# Minibinder mutations against an AbiV family protein

Our target was an AbiV family abortive infection protein from Rhizobiaceae.

Target sequence: MSEKLKLNPQLCKHAYDEAVERIARLAAYATSRSLKILGFGDYFSLAEELCKKDLIILAISVRRLAEMTKSTSELKNLRIKAMITDERGNHTGGQENCWDIVGNILHGVEIDVFKDVGKYISEDFMEIMRNKDEIDAAISIKSEKFHKKMFKLTDFLRCINEYLDKADETLSDNGIFVSDLYQ

Starting minibinder: RRRFDLDDDDDDYDRAIERLAAKFNVDPDELRELFDDPDFMFGFMLLMEDGGFDDDDDPQEQLEVVKDFAA

Computed backbone of the complex, before any changes:
């Protein structure tokens, strides 16, 4: 540790533990079978709302932890694949850093979750999809700064989990020990 | 016993690939390779859901967007 950190142990532990809980819930959602296929279609919209709430809480917790530990650069160095749509409908594929995505979640005008994609896709693409196992979720964020940004939920969760491993090391180096959920 | 697992699905998949490749004016074998990449498949889904590949779009430009996403 090359920098002096003045850390509030209780606030850091709360932010870390909250983020871990939200990752577990979001990963379960992202990897689960479709509620519509399992006969729970009546709950589909509520499950999407709960996913959006968990995503927002995760972003709050990660931002707070990164600011307290002065580690926002770690999030800026973690990138995920994203698709950006401008207001004219032009699409650009590329990579987005996780610090920007955290900010987009917190300040976005609209957040949508796509779990069961493919409704009005061409019949040929539907046939191709029938041969693939598609169990991940997509996140779409609209903002005044950009029209739309889309990415894979599990890609974001993997990046945040990698950040949390680093944050755990920083907290431990400063005598702060997070909950031992793995033992 | 692979034959019994390859009945309708494999034939329908191959025909769908051929028709889509013709629509995009690309080599069907190239399109098969692209769809074997799960990131390309996911990016293709994202673009289709967002209204891409409509009649006004250049399919070659749209495929490059998906390739850029998957890269």
């Amino acid at each position: 540790m090359s920098e002096k950190l003045k850390l509030n142990p209780q606030l850091c532990k709360h932010a870390y533990d909250e983020a871990v809980e939200r990752i577990a819930r979001l990963a379960a959602y992202a990897t689960s079978r479709s509620l519509k296929i399992l006969g729970f279609g009546d709950y589909f919209s509520l499950a999407e709302e709960l996913c959006k709430k968990d995503l927002i809480i995760l972003a709050i917790s990660v931002r707070r932890l990164a600011e307290m530990t002065k580690s926002t650069s770690e999030l800026k160095n973690l990138r995920i694949k994203a698709m950006i749509t401008d207001e004219r409908g032009n699409h650009t594929g590329g990579q987005e850093n996780c610090w920007d995505i955290v900010g987009n979640i917190l300040h976005g005008v609209e957040i949508d979750v796509f779990k069961d994609v493919g409704k009005y896709i061409s019949e040929d693409f539907m046939e191709i999809m029938r041969n693939k196992d598609e169990i991940d979720a997509a996140i779409s964020i609209k903002s005044e700064k950009f029209h739309k940004k889309m990415f894979k939920l599990t890609d974001f969760l993997r990046c945040i989990n990698e950040y949390l491993d680093k944050a755990d090391e920083t907290l431990s180096d400063n005598g702060i020990f997070v909950s031992d959920l793995y033992q | 016993r692979r034959r019994f697992d390859l009945d309708d699905d494999d034939d329908d998949y191959d025909r769908a690939i051929e028709r889509l490749a013709a629509k995009f004016n690309v080599d069907p074998d190239e399109l098969r390779e692209l769809f074997d990449d799960p990131d390309f498949m996911f990016g293709f889904m994202l673009l289709m859901e967002d209204g891409g590949f409509d009649d006004d779009d250049d399919p070659q430009e749209q495929l490059e967007v998906v390739k850029d996403f998957a890269a």

Every structure here was computed rather than measured, and every verdict on binding is a prediction based on a modelled interface.

## Y13L/F44Y

As far as predicted binding went, Y13L/F44Y was neutral. On the binder's first helix, L13 lay against target I128 and N131, as the tyrosine had. On the third helix, Y44 kept the phenylalanine's contact with target F125. Both replacements could evidently do the same packing job, and the starting design stayed.

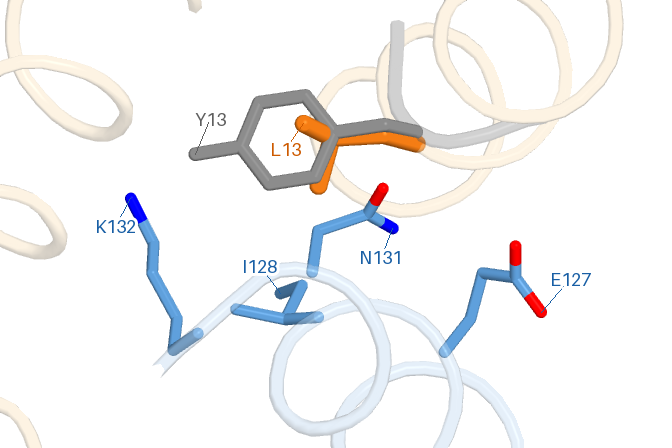
Y13L near target E127, I128, N131 and K132, with the old side chain in gray, the new one in orange and target residues in blue. Throughout, dashed lines are the polar contacts of just the one model drawn; a bond that most other predictions lack is treated as absent in the text.

## R19M/G43I

R19M/G43I was predicted to bind far more loosely than the starting design and was dropped. Binder R19 had formed a salt bridge with target D124, which methionine cannot make, while G43 had just grazed target M83, perhaps leaving little room for isoleucine. The mutant could not be placed reliably on the target, so both explanations remain guesses.

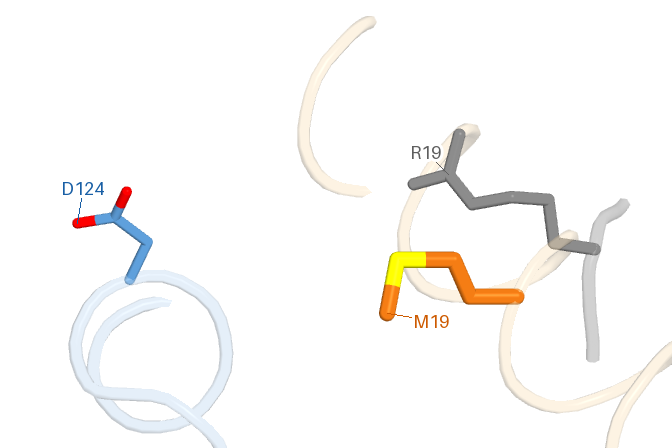
R19M beside target D124.

## L20M/D50G

With L20M/D50G, the modelled complex seemed just as tightly bound, and the starting design remained. Binder M20 added target F125 to the leucine's contacts with D124 and I128. Glycine at 50 gave up hydrogen bonds to target T85 and H91 and a salt bridge to K148. However, binder E49 and G52 gained backbone hydrogen bonds with target K148 and H91, which may have compensated.

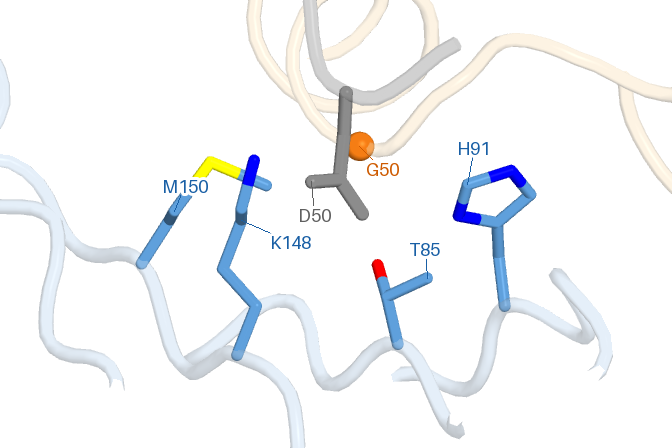
D50G near target T85, H91, K148 and M150.

## D39Q/V65A

When the binder took on D39Q/V65A, its predicted engagement was preserved. Position 39 traded salt bridges with target K81 and K152 for a hydrogen bond to target D155. On the fourth helix, the smaller A65 kept target H91 but lost M83 and T92, while binder Q62 gained a hydrogen bond to H91. The changes apparently balanced, and the pair was not kept.

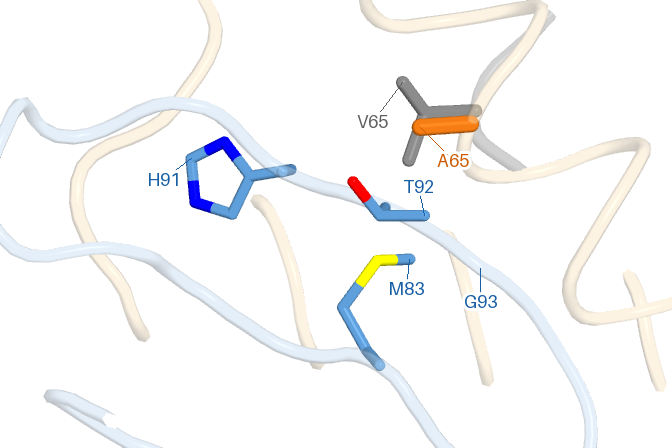
V65A near target M83, H91, T92 and G93.

## M48F/A71V

For M48F/A71V, predicted binding was steady, leaving the starting design in place. Binder F48 retained the methionine's contact with target I121 and also reached Y120, so an aromatic ring seemed acceptable here. Position 71, at the binder's tip, only brushed the target with either side chain.

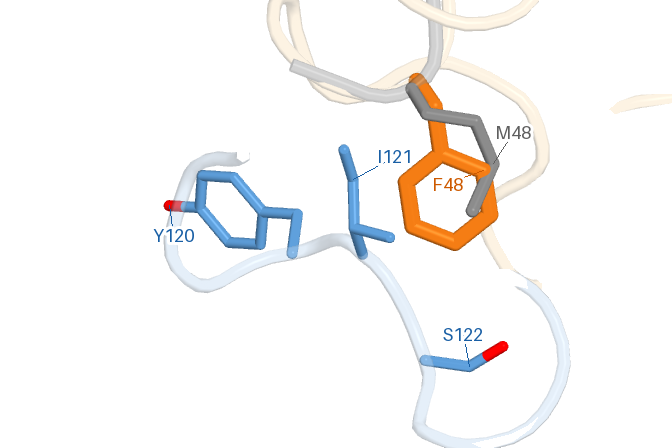
M48F near target Y120, I121 and S122.

## M41A/V65A

In terms of predicted binding, M41A/V65A was beneficial, and it became the best design so far. Binder M41 had lain against target F125, I128 and K132, whereas alanine touched M129 instead. A65 again rested on target H91. A shorter side chain at 41 may have let the third helix settle more comfortably. V65A had already appeared in a neutral pair, which points toward M41A without isolating it.

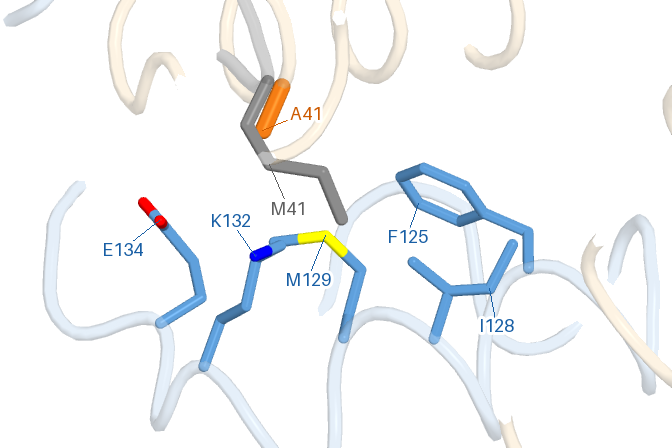
M41A near target F125, I128, M129, K132 and E134.

## A41R/A65N

A41R/A65N was predicted to bind more loosely than the best design so far, so both alanines stayed. Binder R41 still touched target M129, but it brought a positive charge up against target K132. Binder N65 added a hydrogen bond to the backbone of target H91. Charge repulsion, or renewed bulk at 41, plausibly outweighed that bond.

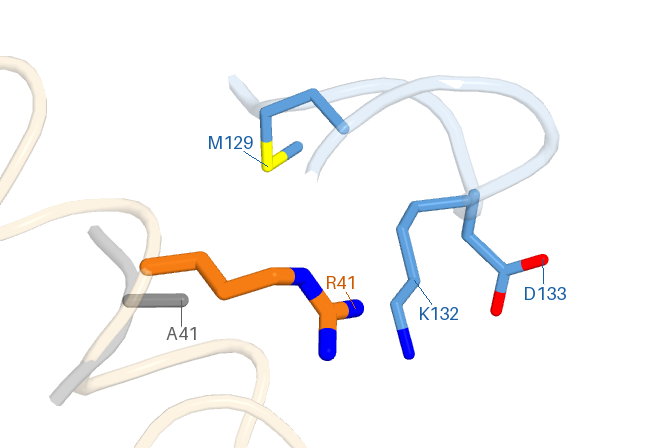
A41R near target M129, K132 and D133.

## D5R/E49I

With D5R/E49I, the modelled complex seemed far more tightly bound, and both mutations were carried forward. Binder position 5, in a loop, had no lasting target contact before or after. On the third helix, E49 had pressed against target F114 and V117, whereas isoleucine packed against F114, Y120 and M150.

Look at those neighbours: they are largely nonpolar, and burying a carboxylate among them costs it favorable contacts with water. That makes E49I the likelier contributor, though it was never tested alone.

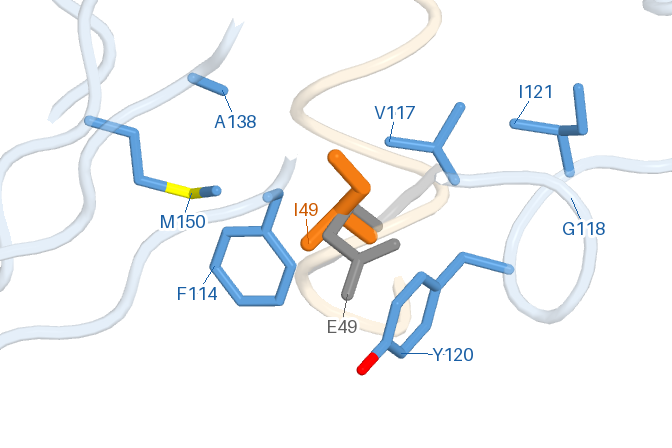
E49I among target F114, V117, G118, Y120, I121, A138 and M150.

## Y13F/Q62F

Once the binder took on Y13F/Q62F, its predicted engagement was severely impaired, and the mutant was discarded. Binder F13 kept the tyrosine's contact with target I128. F62 lost the glutamine's hydrogen bond to target H91 and found no stable partner, while binder F42 and M48 lost target I135 and F125, respectively. Since position 13 had tolerated leucine, Q62F is the stronger suspect.

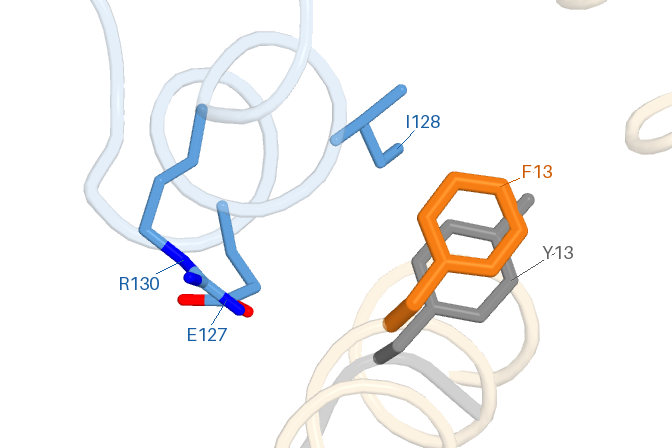
Y13F near target E127, I128 and R130.

## D12A/L47M

For D12A/L47M, computed binding held steady, and neither mutation was kept. Binder A12 still touched target E127, now without a like charge. M47 covered target M83 and H91 as leucine had, consistent with their similar size and nonpolar character. Notice that binder Q62 lost its hydrogen bond here too, so that loss alone probably did not explain the previous mutant.

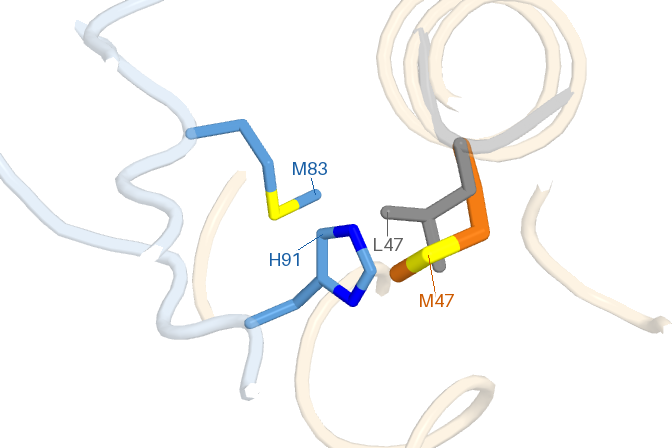
L47M against target M83 and H91.

## D10N/L47Y

As far as predicted binding went, D10N/L47Y was strongly detrimental and was rejected. Binder position 10 made no consistent contact with either side chain. Y47 kept target H91 but lost M83. A broad, rigid ring presumably fitted poorly where leucine and methionine had touched both residues.

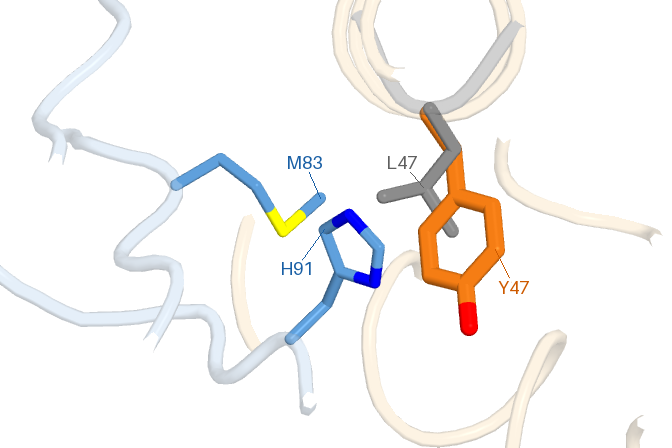
L47Y beside target M83 and H91.

## R19K/F69Y

R19K/F69Y was predicted to bind much like the best design so far, which stayed. Binder K19 preserved the salt bridge to target D124, and Y69 lay along target K81, A82 and M83 as phenylalanine had. The positive charge and the aromatic ring both survived, which probably explains the tie.

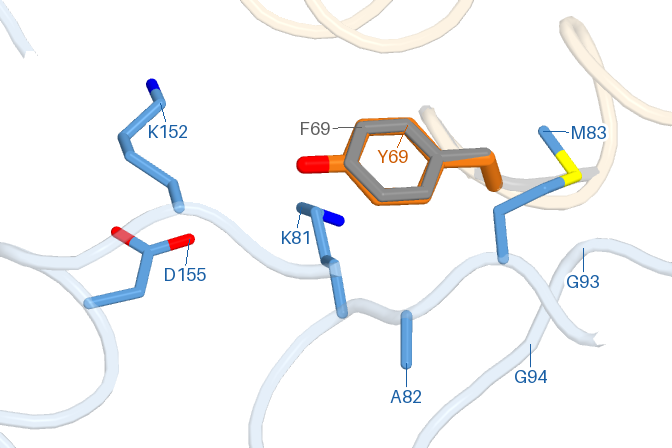
F69Y near target K81, A82, M83, G93, G94, K152 and D155.

## D9N/D12Y

With D9N/D12Y, the modelled complex seemed just as tightly bound, so the pair was left behind. Binder position 9 only skimmed the target before and after. Y12 touched target E127 without the aspartate's negative charge. Once again, removing that apparent repulsion brought no gain, perhaps because water screened it.

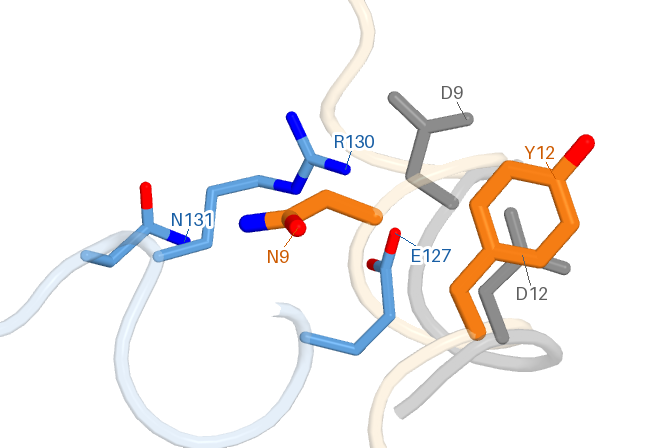
D9N and D12Y near target E127, R130 and N131.

## L47E/D50S

When the binder took on L47E/D50S, its predicted engagement was impaired, and the mutant was set aside. Binder E47 gained a hydrogen bond to target H91 but placed a charge against nonpolar M83. S50 lost the aspartate's hydrogen bonds to target T85 and H91 and its salt bridge to K148. Either change could have been costly.

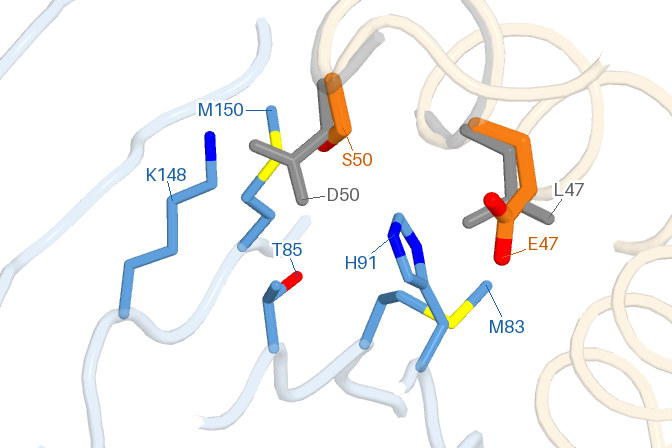
L47E and D50S near target M83, T85, H91, K148 and M150.

## A16K/I17M

For A16K/I17M, predicted binding was lower, and the best design so far stood. Binder K16 kept the alanine's contacts and added a salt bridge to target D124, while M17 touched target I128 as isoleucine had. But binder R19 and L20 stopped packing against target D124, and binder D12 against target E127. The longer side chains may have propped the first helix away.

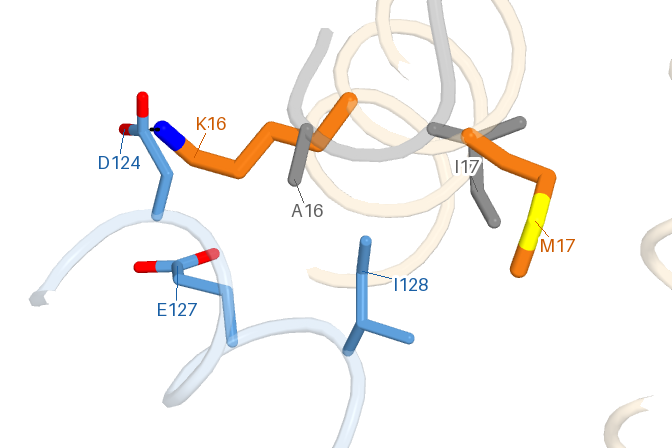
A16K and I17M near target D124, E127 and I128.

## D50S/D68N

In terms of predicted binding, D50S/D68N was detrimental and was not adopted. Binder N68 rested on target G93 just like the aspartate, while S50 again lost the polar bonds to target T85, H91 and K148. Both serine mutants thus fared worse, which suggests those bonds mattered. Glycine had been tolerated in the starting design, but it came with L20M and with new backbone hydrogen bonds that serine did not bring.

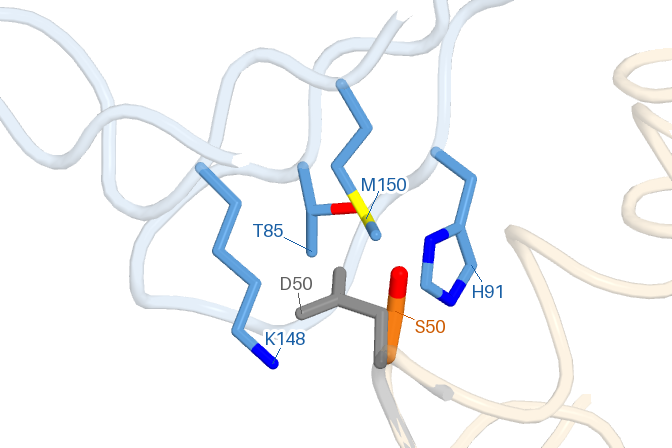
D50S near target T85, H91, K148 and M150.

## L20V/M48K

L20V/M48K was predicted to bind more loosely and was dropped. Binder position 20 switched from target D124 to I128. K48 kept target I121 but lost F125, and binder F42 and M45 both lost target I135. A charge probably suited this greasy patch less than methionine or phenylalanine, although valine, a poorer helix former than leucine, may have shared the blame.

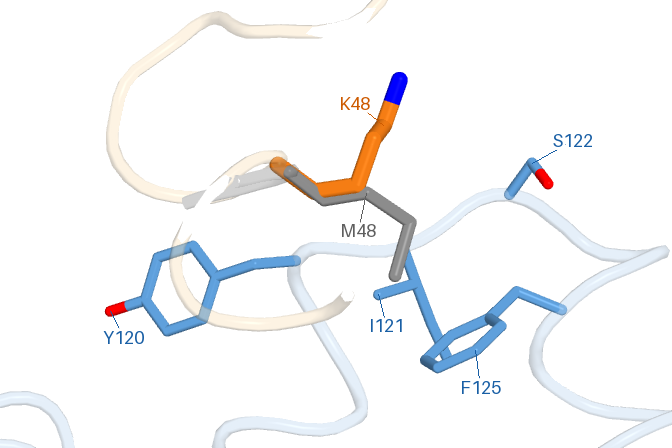
M48K near target Y120, I121, S122 and F125.

## I49L/G52L

With I49L/G52L, the modelled complex seemed far more loosely bound, and neither mutation was kept. Binder L49 retained target F114 and Y120 but exchanged M150 for V117 and I121. L52 pressed on target H91, which glycine had only grazed, and binder Q62 lost its hydrogen bond there. The contacts do not explain so large a drop, though the binder's loop may have needed glycine's flexibility.

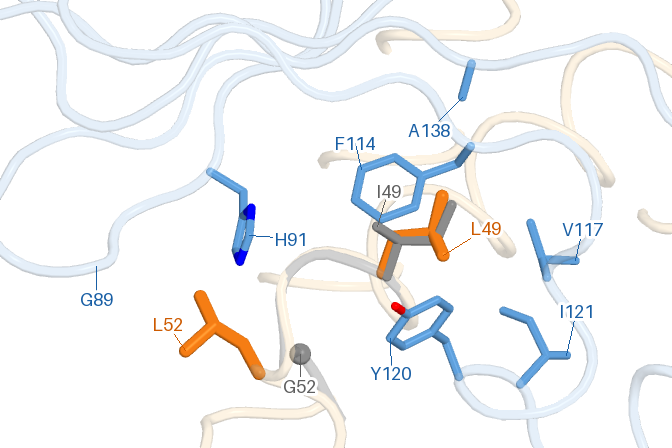
I49L and G52L near target G89, H91, F114, V117, Y120, I121 and A138.

## The resulting design

The best design overall carried D5R/M41A/E49I/V65A. It was predicted to bind far better than the start, with a confidently modelled interface.

Final sequence: RRRFRLDDDDDDYDRAIERLAAKFNVDPDELRELFDDPDFAFGFMLLMIDGGFDDDDDPQEQLEAVKDFAA

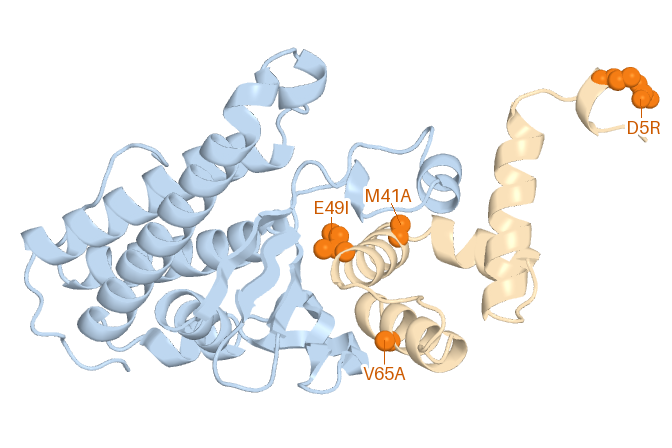
The final complex, with the target in pale blue, the binder in pale orange and side chains that differ from the start as orange spheres.

## What this target wants

So what did the predictions favor? Mutations came in pairs, so these preferences are inferences. The binder's third helix carried much of the interface, with nonpolar side chains at 42 and 44 through 49. The models favored isoleucine at 49 against target F114, Y120 and M150, leucine or methionine at 47 against target M83 and H91, and methionine or phenylalanine at 48 against target I121. Alanine suited binder positions 16, 41 and 65.

Around that core, they supported keeping a positive residue at binder 19 for target D124, aspartate at 50 for target T85, H91 and K148, and an aromatic ring at 69 along target K81 to M83.

They argued against charges at binder 47 through 49, tyrosine at 47, arginine at 41, serine at 50 and, more tentatively, bulk at 16, 43, 52 and 62. Above all, they favored a close nonpolar fit, since an added hydrogen bond or salt bridge repeatedly failed to improve predicted binding.